# Fitting a helical minibinder to a Kunitz domain surface

How do you grip a protein surface where oily side chains sit among hydroxyl groups and exposed backbone? Covering nonpolar surface releases water, but covering a polar group costs energy unless it finds a new partner. That is the problem posed by this site on a BPTI/Kunitz inhibitor domain-containing protein from Clupeocephala.

The target sequence: MKQMVIFGVFAFATFYMVHTERPEHCFLPQDEGTDPALGADDFQIMLYYDAAKDLCYPFRYLGEGGNANRFTLERLCMRNCSIRAEEIYPVDETKACHFKKALGECFGTYLRYYYDSIHQKCKKFHWTGCVGNGNRFIDHQACNATCAGIYGEMT

The starting minibinder, 65 residues long: QRLKYSPEFRKEFERLASIVKSPASTKEEKQSAQRQIIKLAEKYNDERILLIFDAYIAKPPPALQ

The two are predicted to dock like this:
């Protein structure tokens, strides 16, 4: 049943109701799949959505099977499933150039870059692998291509 | 690779990784181990240490015999 205000309410109320629904696959349980082809110790680190926390976390995917609550990138998982997707990972990436650096809440040590909009410089940091935001880039070039020249307070 | 991992380095690396992997470790102990491995990589000026660490902590613990 749609939460749209089809029954005589205004169209903008309809848009609000539709935009709050999360896709059904986001509520599937984490599923590691099976390892028929990769061998005993081969796996991929992938992300799943935890609906209770509205966050995406890494898990070991064995390579075959599983379900649709599985993503190659934390950003992709959040964009697909999180009710805060636009707040954390805005489609206009330049909005994120003002975000404070988010180290995250996992224990990995991934080299990334963030934009310091006060000093107008891309700086490196070590992201933990979960709970991030859009001010995170794979390398210095990607950070500059998105954020160079932007100035303002960090949020 | 130019940098060879001494026995002292390997022992410290494995100690830190085991802290992060252990269910007995607190969140604070794991965070401290994470900061320590970053400092170790800086000491050797070798970010590949962190790639290896991330792969190592992603592996499940060995099964009991």
């Amino acid at each position: 049943m749609k939460q749209m205000v089809i029954f005589g309410v205004f169209a903008f109320a309809t848009f609000y109701m539709v935009h709050t629904e999360r896709p059904e696959h986001c509520f599937l349980p984490q599923d590691e799949g099976t390892d028929p082809a990769l061998g005993a110790d081969d796996f991929q680190i992938m992300l799943y959505y935890d609906a209770a926390k509205d966050l995406c976390y890494p898990f070991r995917y064995l390579g075959e099977g599983g379900n649709a609550n599985r993503f190659t990138l934390e950003r992709l998982c959040m964009r697909n499933c999180s009710i805060r997707a636009e707040e954390i990972y805005p489609v206009d990436e330049t909005k994120a150039c003002h975000f404070k650096k988010a180290l995250g809440e996992c224990f990995g040590t991934y080299l990334r870059y963030y934009y310091d909009s006060i000093h107008q410089k891309c700086k490196k940091f070590h992201w933990t692998g979960c709970v991030g935001n859009g001010n995170r880039f794979i390398d210095h070039q990607a950070c500059n291509a998105t954020c160079a020249g932007i100035y303002g307070e960090m949020t | 690779q130019r940098l060879k991992y001494s026995p002292e380095f390997r022992k410290e690396f494995e100690r830190l990784a085991s802290i992060v992997k252990s269910p007995a470790s607190t969140k604070e102990e794991k965070q401290s181990a994470q900061r320590q491995i970053i400092k170790l990589a800086e000491k050797y000026n070798d970010e590949r240490i962190l790639l290896i660490f991330d792969a190592y902590i992603a592996k499940p613990p060995p099964a009991l015999q």

Every structure and outcome here is a computed view of the interface, and none is a laboratory measurement.

At the start, the binder's first and second helices surround target F107. Its third helix runs past target T109 and reaches target F43 and I45. Mutations are always in the binder, and each variant is built on, and compared with, the best design so far.

## L50E

Does L50E favour binding or disfavour it?

Result: It strongly disfavours it, by prediction. Binder L50, in the third helix, lies against target T109 and H126, and its backbone hydrogen-bonds to T109. With glutamate, the binder has no reliable placement. A charge is probably costly where leucine provided nonpolar cover.

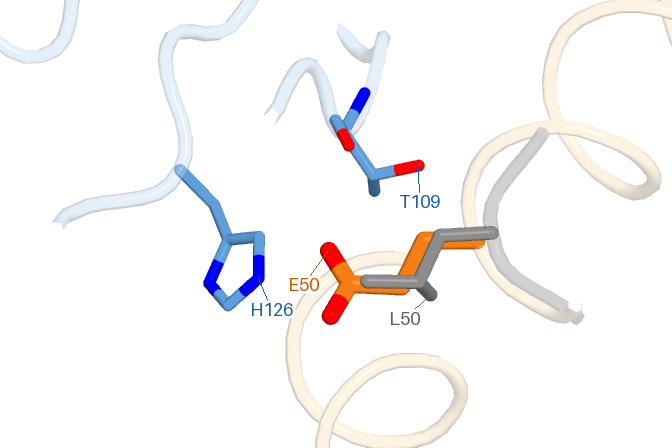
L50E overlaid on the earlier pose near target T109 and H126, with the old side chain gray, the new one orange and target residues blue. Throughout, dashed lines are the polar contacts of just the one model drawn; the text follows the consensus of the predictions, so the two can differ.

## V20M

Say what V20M does to the interaction with the target.

Result: It loosens the predicted interaction greatly. Binder V20, in the first helix, touches target F107, and the methionine variant finds no dependable pose. Both side chains are nonpolar, so the longer one may simply not fit.

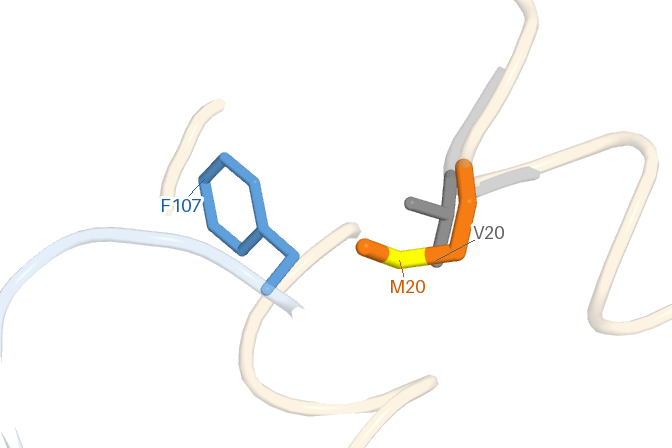
V20M overlaid on the earlier pose, with target F107.

## K30I

What verdict would you give K30I for binding the target?

Result: Very unfavourable; predicted binding drops sharply. Binder K30, in the second helix, also rests on target F107, but with isoleucine the docking becomes uncertain. Lysine's flexible hydrocarbon stem may follow an aromatic ring better than a short, branched side chain can.

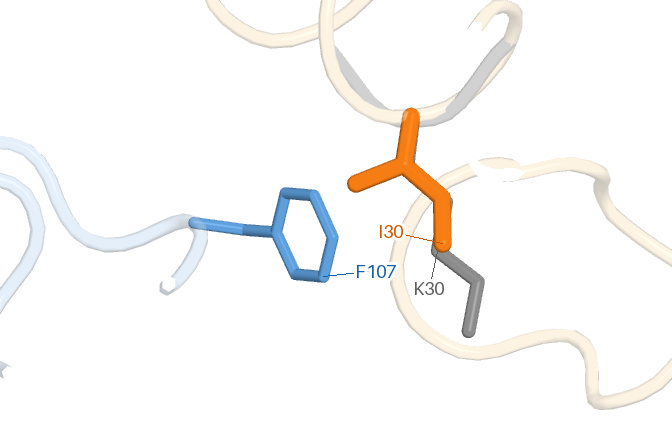
K30I overlaid on the earlier pose, with target F107.

## L50I

Is binding helped or hindered by L50I?

Result: Severely hindered, in the prediction. Leucine's fit against target T109 and H126 gives way to no trustworthy arrangement. The residues are isomers, so shape is the likely cause: isoleucine branches next to the backbone, which also suits a helix less well.

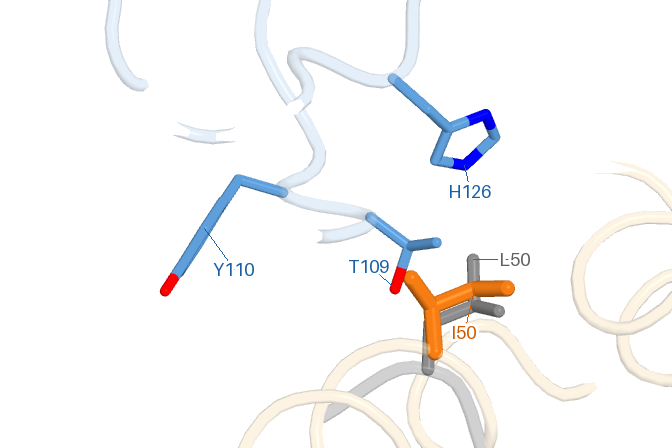
L50I overlaid on the earlier pose, with target T109, Y110 and H126.

## Q31Y

What does Q31Y do to the interaction?

Result: It tightens the predicted interaction. Binder Q31, in the second helix, touches target F107. Tyrosine keeps that contact and adds a hydrogen bond to the backbone of target E105, while binder Q34 gains contact with target T109. A ring with a polar tip plausibly suits an aromatic partner beside exposed backbone. Q31Y is carried forward.

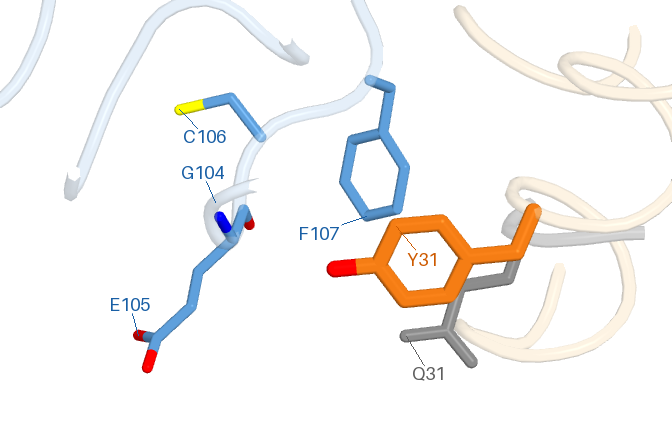
Q31Y with target G104, E105, C106 and F107.

## Q34S/D54N

What is your verdict on Q34S/D54N?

Result: Favourable; predicted binding goes up. In the second helix, binder Q34 touches target T109 and hydrogen-bonds to the backbone of target G108; serine only grazes target F107 and T109. In the third, N54 keeps aspartate's hydrogen bonds to target T109 and its contact with T109 and Y110, but leaves G108.

The binder shifts, losing the hydrogen bonds from Y31 and the L50 backbone, and L50 draws away from target H126. The contacts do not explain the gain. Removing a partly buried charge could help, but neither mutation is tested alone. Both are carried forward.

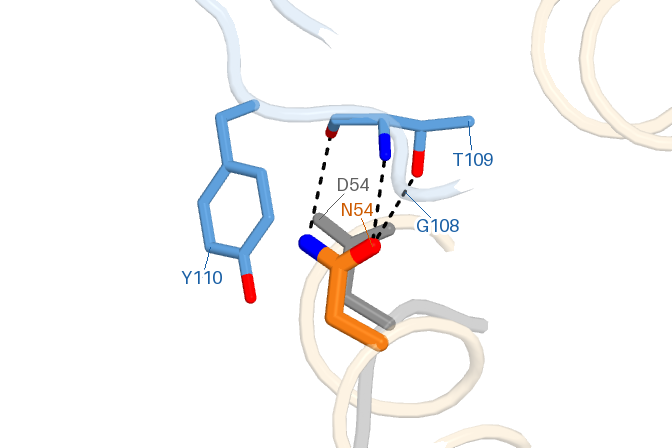
D54N with target G108, T109 and Y110.

## I38Y

Does I38Y favour binding or disfavour it?

Result: It heavily disfavours predicted binding. Binder I38, in the second helix, meets target T109 and H126, whereas tyrosine meets L111 and H126. The pose moves, and despite new contacts elsewhere, binder N54 keeps only its bond to the T109 backbone. The ring probably displaces the binder from that threonine.

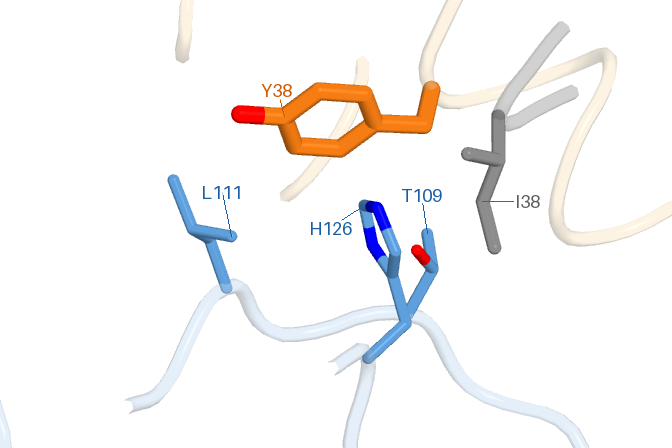
I38Y with target T109, L111 and H126.

## L50E with Q31Y/Q34S/D54N

Say what L50E does to the interaction in this background.

Result: It loosens it, by prediction. Binder L50 now only brushes target T109 and H126. Glutamate contacts T109 and hydrogen-bonds to H126, but binder N54 loses a hydrogen bond to T109 while gaining contact with target G108. The new bond apparently cannot repay that loss and the cost of stripping water from a charge.

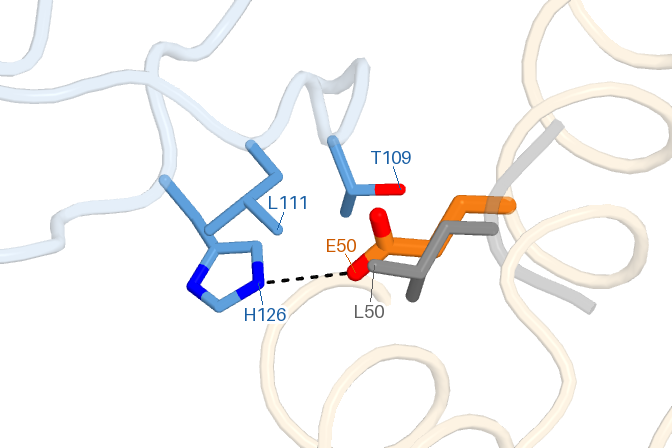
L50E with target T109, L111 and H126.

## F53W

What verdict would you give F53W?

Result: Very unfavourable; expected binding falls steeply. Binder F53, in the third helix, leans on target T109, and tryptophan leaves the binder without a settled position. Its larger ring system may crowd this spot.

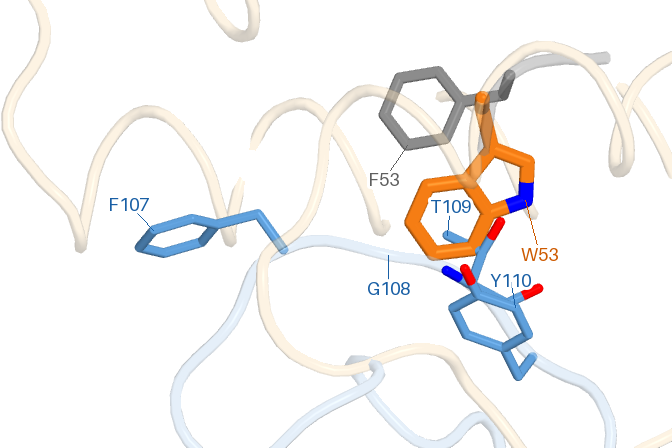
F53W overlaid on the earlier pose, with target F107, G108, T109 and Y110.

## R35N/F53D

Is binding helped or hindered by R35N/F53D?

Result: Greatly hindered, in the prediction. Binder R35, in the second helix, hydrogen-bonds to the backbone of target H126, and binder F53 covers target T109. The variant has no convincing pose. Asparagine may be too short, or aspartate too polar; the pair cannot tell us which matters.

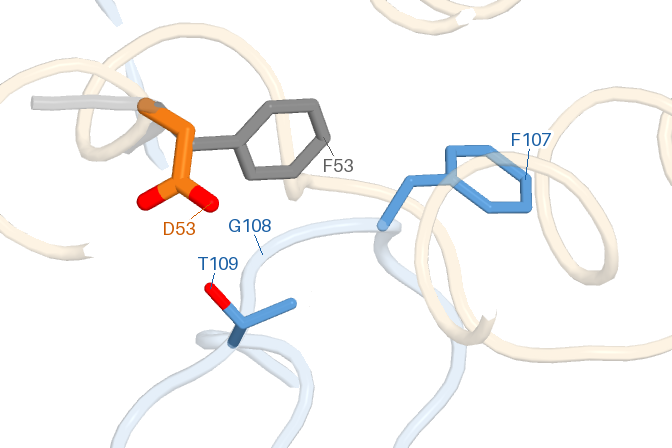
F53D overlaid on the earlier pose, with target F107, G108 and T109.

## I57F

What does I57F do to the interaction?

Result: It loosens the predicted interaction. Binder I57, in the third helix, skims target F107 and G108, while phenylalanine makes no consistent target contact. The pose shifts: binder P60 reaches target I45, P58 and F59, and binder A58 leaves I45. The harm seems indirect, through how the helix sits.

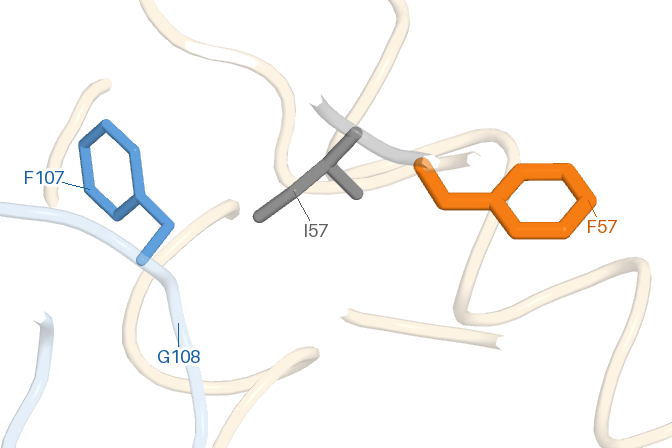
I57F with target F107 and G108.

## A58F

What is your verdict on A58F?

Result: Favourable; predicted binding rises. Binder A58, at the end of the third helix, touches target F43 and I45. Phenylalanine extends over target P58 and F59 as well, and the binder L50 backbone regains its hydrogen bond to target T109. The ring probably buries a hydrophobic patch that alanine leaves largely open. A58F is carried forward.

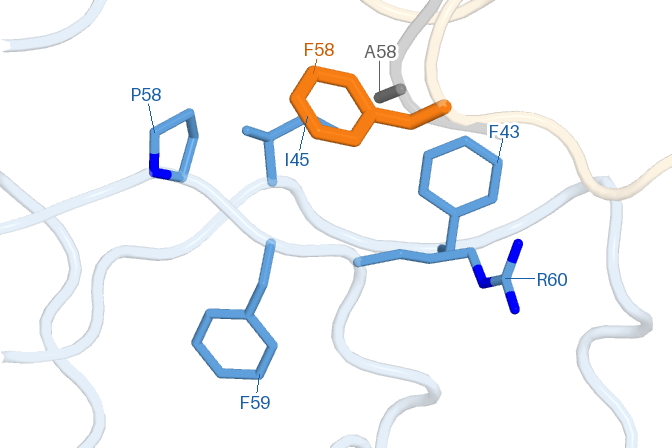
A58F with target F43, I45, P58, F59 and R60.

## N54A/P60K

Does N54A/P60K favour binding or disfavour it?

Result: It strongly disfavours it, by prediction. Binder N54 hydrogen-bonds to target T109, and binder P60, in the closing loop, lies against target R60. The variant cannot be placed with confidence. Alanine removes the hydrogen-bonding amide, and lysine brings positive charge near an arginine. Either could be responsible.

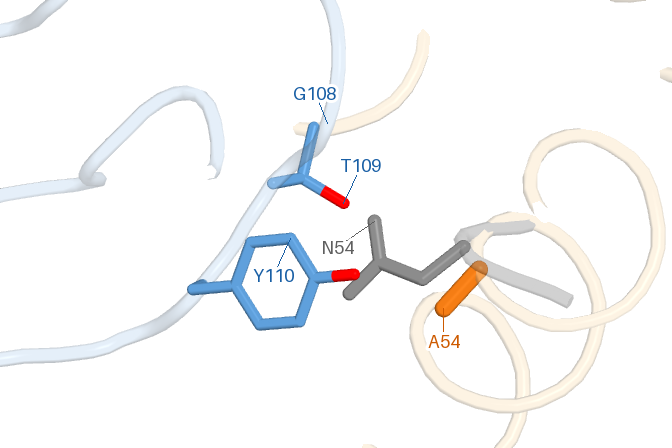
N54A overlaid on the earlier pose, with target G108, T109 and Y110.

## F58L

Say what F58L does to the interaction.

Result: Nothing notable; the predicted interaction holds. Leucine keeps target F43 and I45 but gives up P58 and F59, while binder A55 picks up F43. Hydrophobic bulk beyond alanine's seems to count more than aromaticity. The best design so far keeps F58.

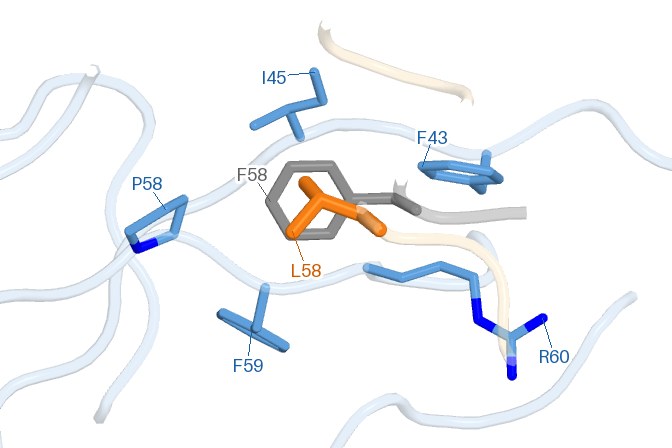
F58L with target F43, I45, P58, F59 and R60.

## I57K

What verdict would you give I57K?

Result: Very unfavourable; predicted binding drops a long way. Lysine gives up isoleucine's light touch on target F107 and G108. The binder shifts, separating its V20 from F107 and its L50 from target T109. As with phenylalanine, this suggests that isoleucine helps position the binder.

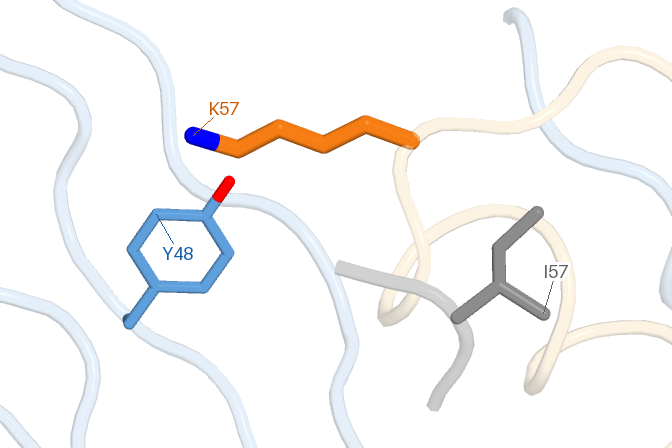
I57K with target Y48, the old binder overlaid on the new pose.

## L50W

Is binding helped or hindered by L50W?

Result: Badly hindered, in the prediction. Binder L50 touches target T109 and bonds to it through the backbone. Tryptophan loses both and meets target L111 and H126 instead, while binder N54 gains target G108. The broad ring may be too large to stay against the threonine.

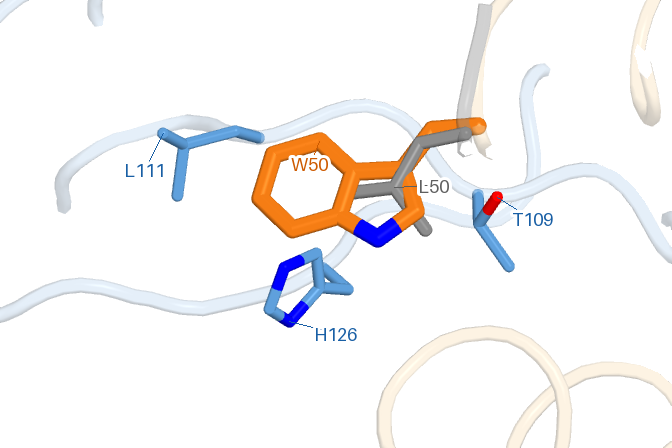
L50W with target T109, L111 and H126.

## L50Y

What does L50Y do to the interaction?

Result: Nothing notable; the modelled interaction holds. Tyrosine also lacks the backbone bond, but it stays on target T109, reaches L111 and H126, and hydrogen-bonds to H126. Binder I37 and E47 gain contact with target T109 and L111, respectively. Covering the threonine without a charge may be what lets it match leucine. L50 stays.

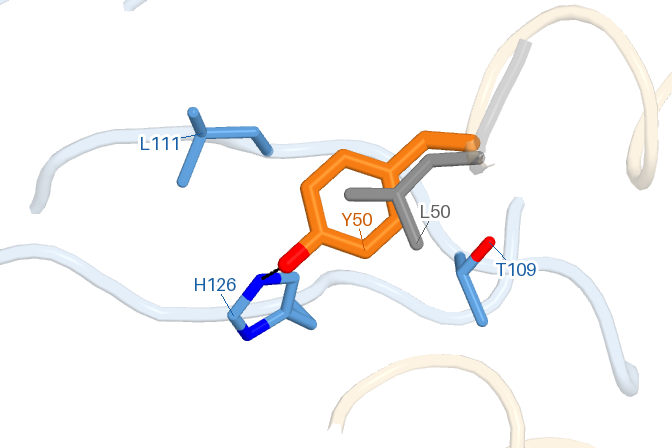
L50Y with target T109, L111 and H126.

## K27A/F58L

What is your verdict on K27A/F58L?

Result: Neutral; predicted binding is flat. In the second helix, alanine touches target F107 just as binder K27 does. Binder L58 covers target I45, P58 and F59 but leaves F43. Since F58L alone is also neutral, the lysine's length and charge appear dispensable. Neither mutation is kept.

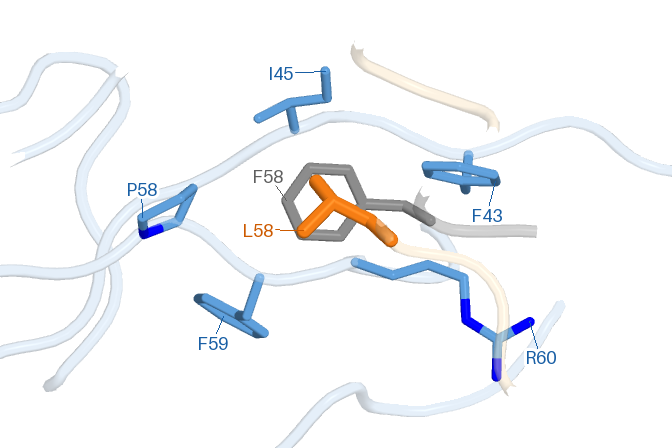
F58L with target F43, I45, P58, F59 and R60.

## What this target wants from a binder

The best design overall is Q31Y/Q34S/D54N/A58F, with a confidently modelled interface and predicted binding far better than at the start.

Its sequence: QRLKYSPEFRKEFERLASIVKSPASTKEEKYSASRQIIKLAEKYNDERILLIFNAYIFKPPPALQ

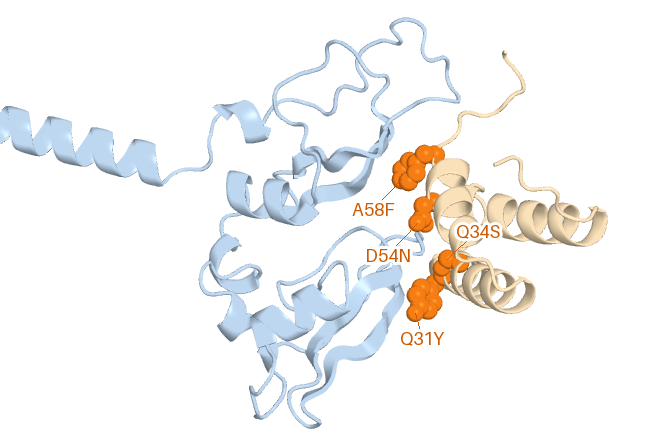
The final complex, with the target pale blue, the binder pale orange and the side chains that differ from the start as orange spheres.

Around target F107, the predictions favour a close-fitting collar of binder side chains: compact valine at 20, lysine at 30 and tyrosine at 31. Alanine appears acceptable at 27.

At target T109, they favour hydrogen bonds surrounded by nonpolar cover. Binder N54, which succeeds together with S34, supplies bonds, while I38, F53 and leucine or tyrosine at 50 supply cover. Binder R35 reaches the nearby backbone of target H126.

On the patch formed by target F43, I45, P58 and F59, they favour a sizeable hydrophobic residue at binder position 58, either phenylalanine or leucine. Beside it, binder K59 forms a salt bridge with target D41, and binder P60 meets target R60.

The predictions argue against extra bulk at binder positions 20, 38 and 53, against isoleucine at 30, and against glutamate, isoleucine or tryptophan at 50. They also favour keeping I57, which hardly touches the target yet seems to help hold the binder in place.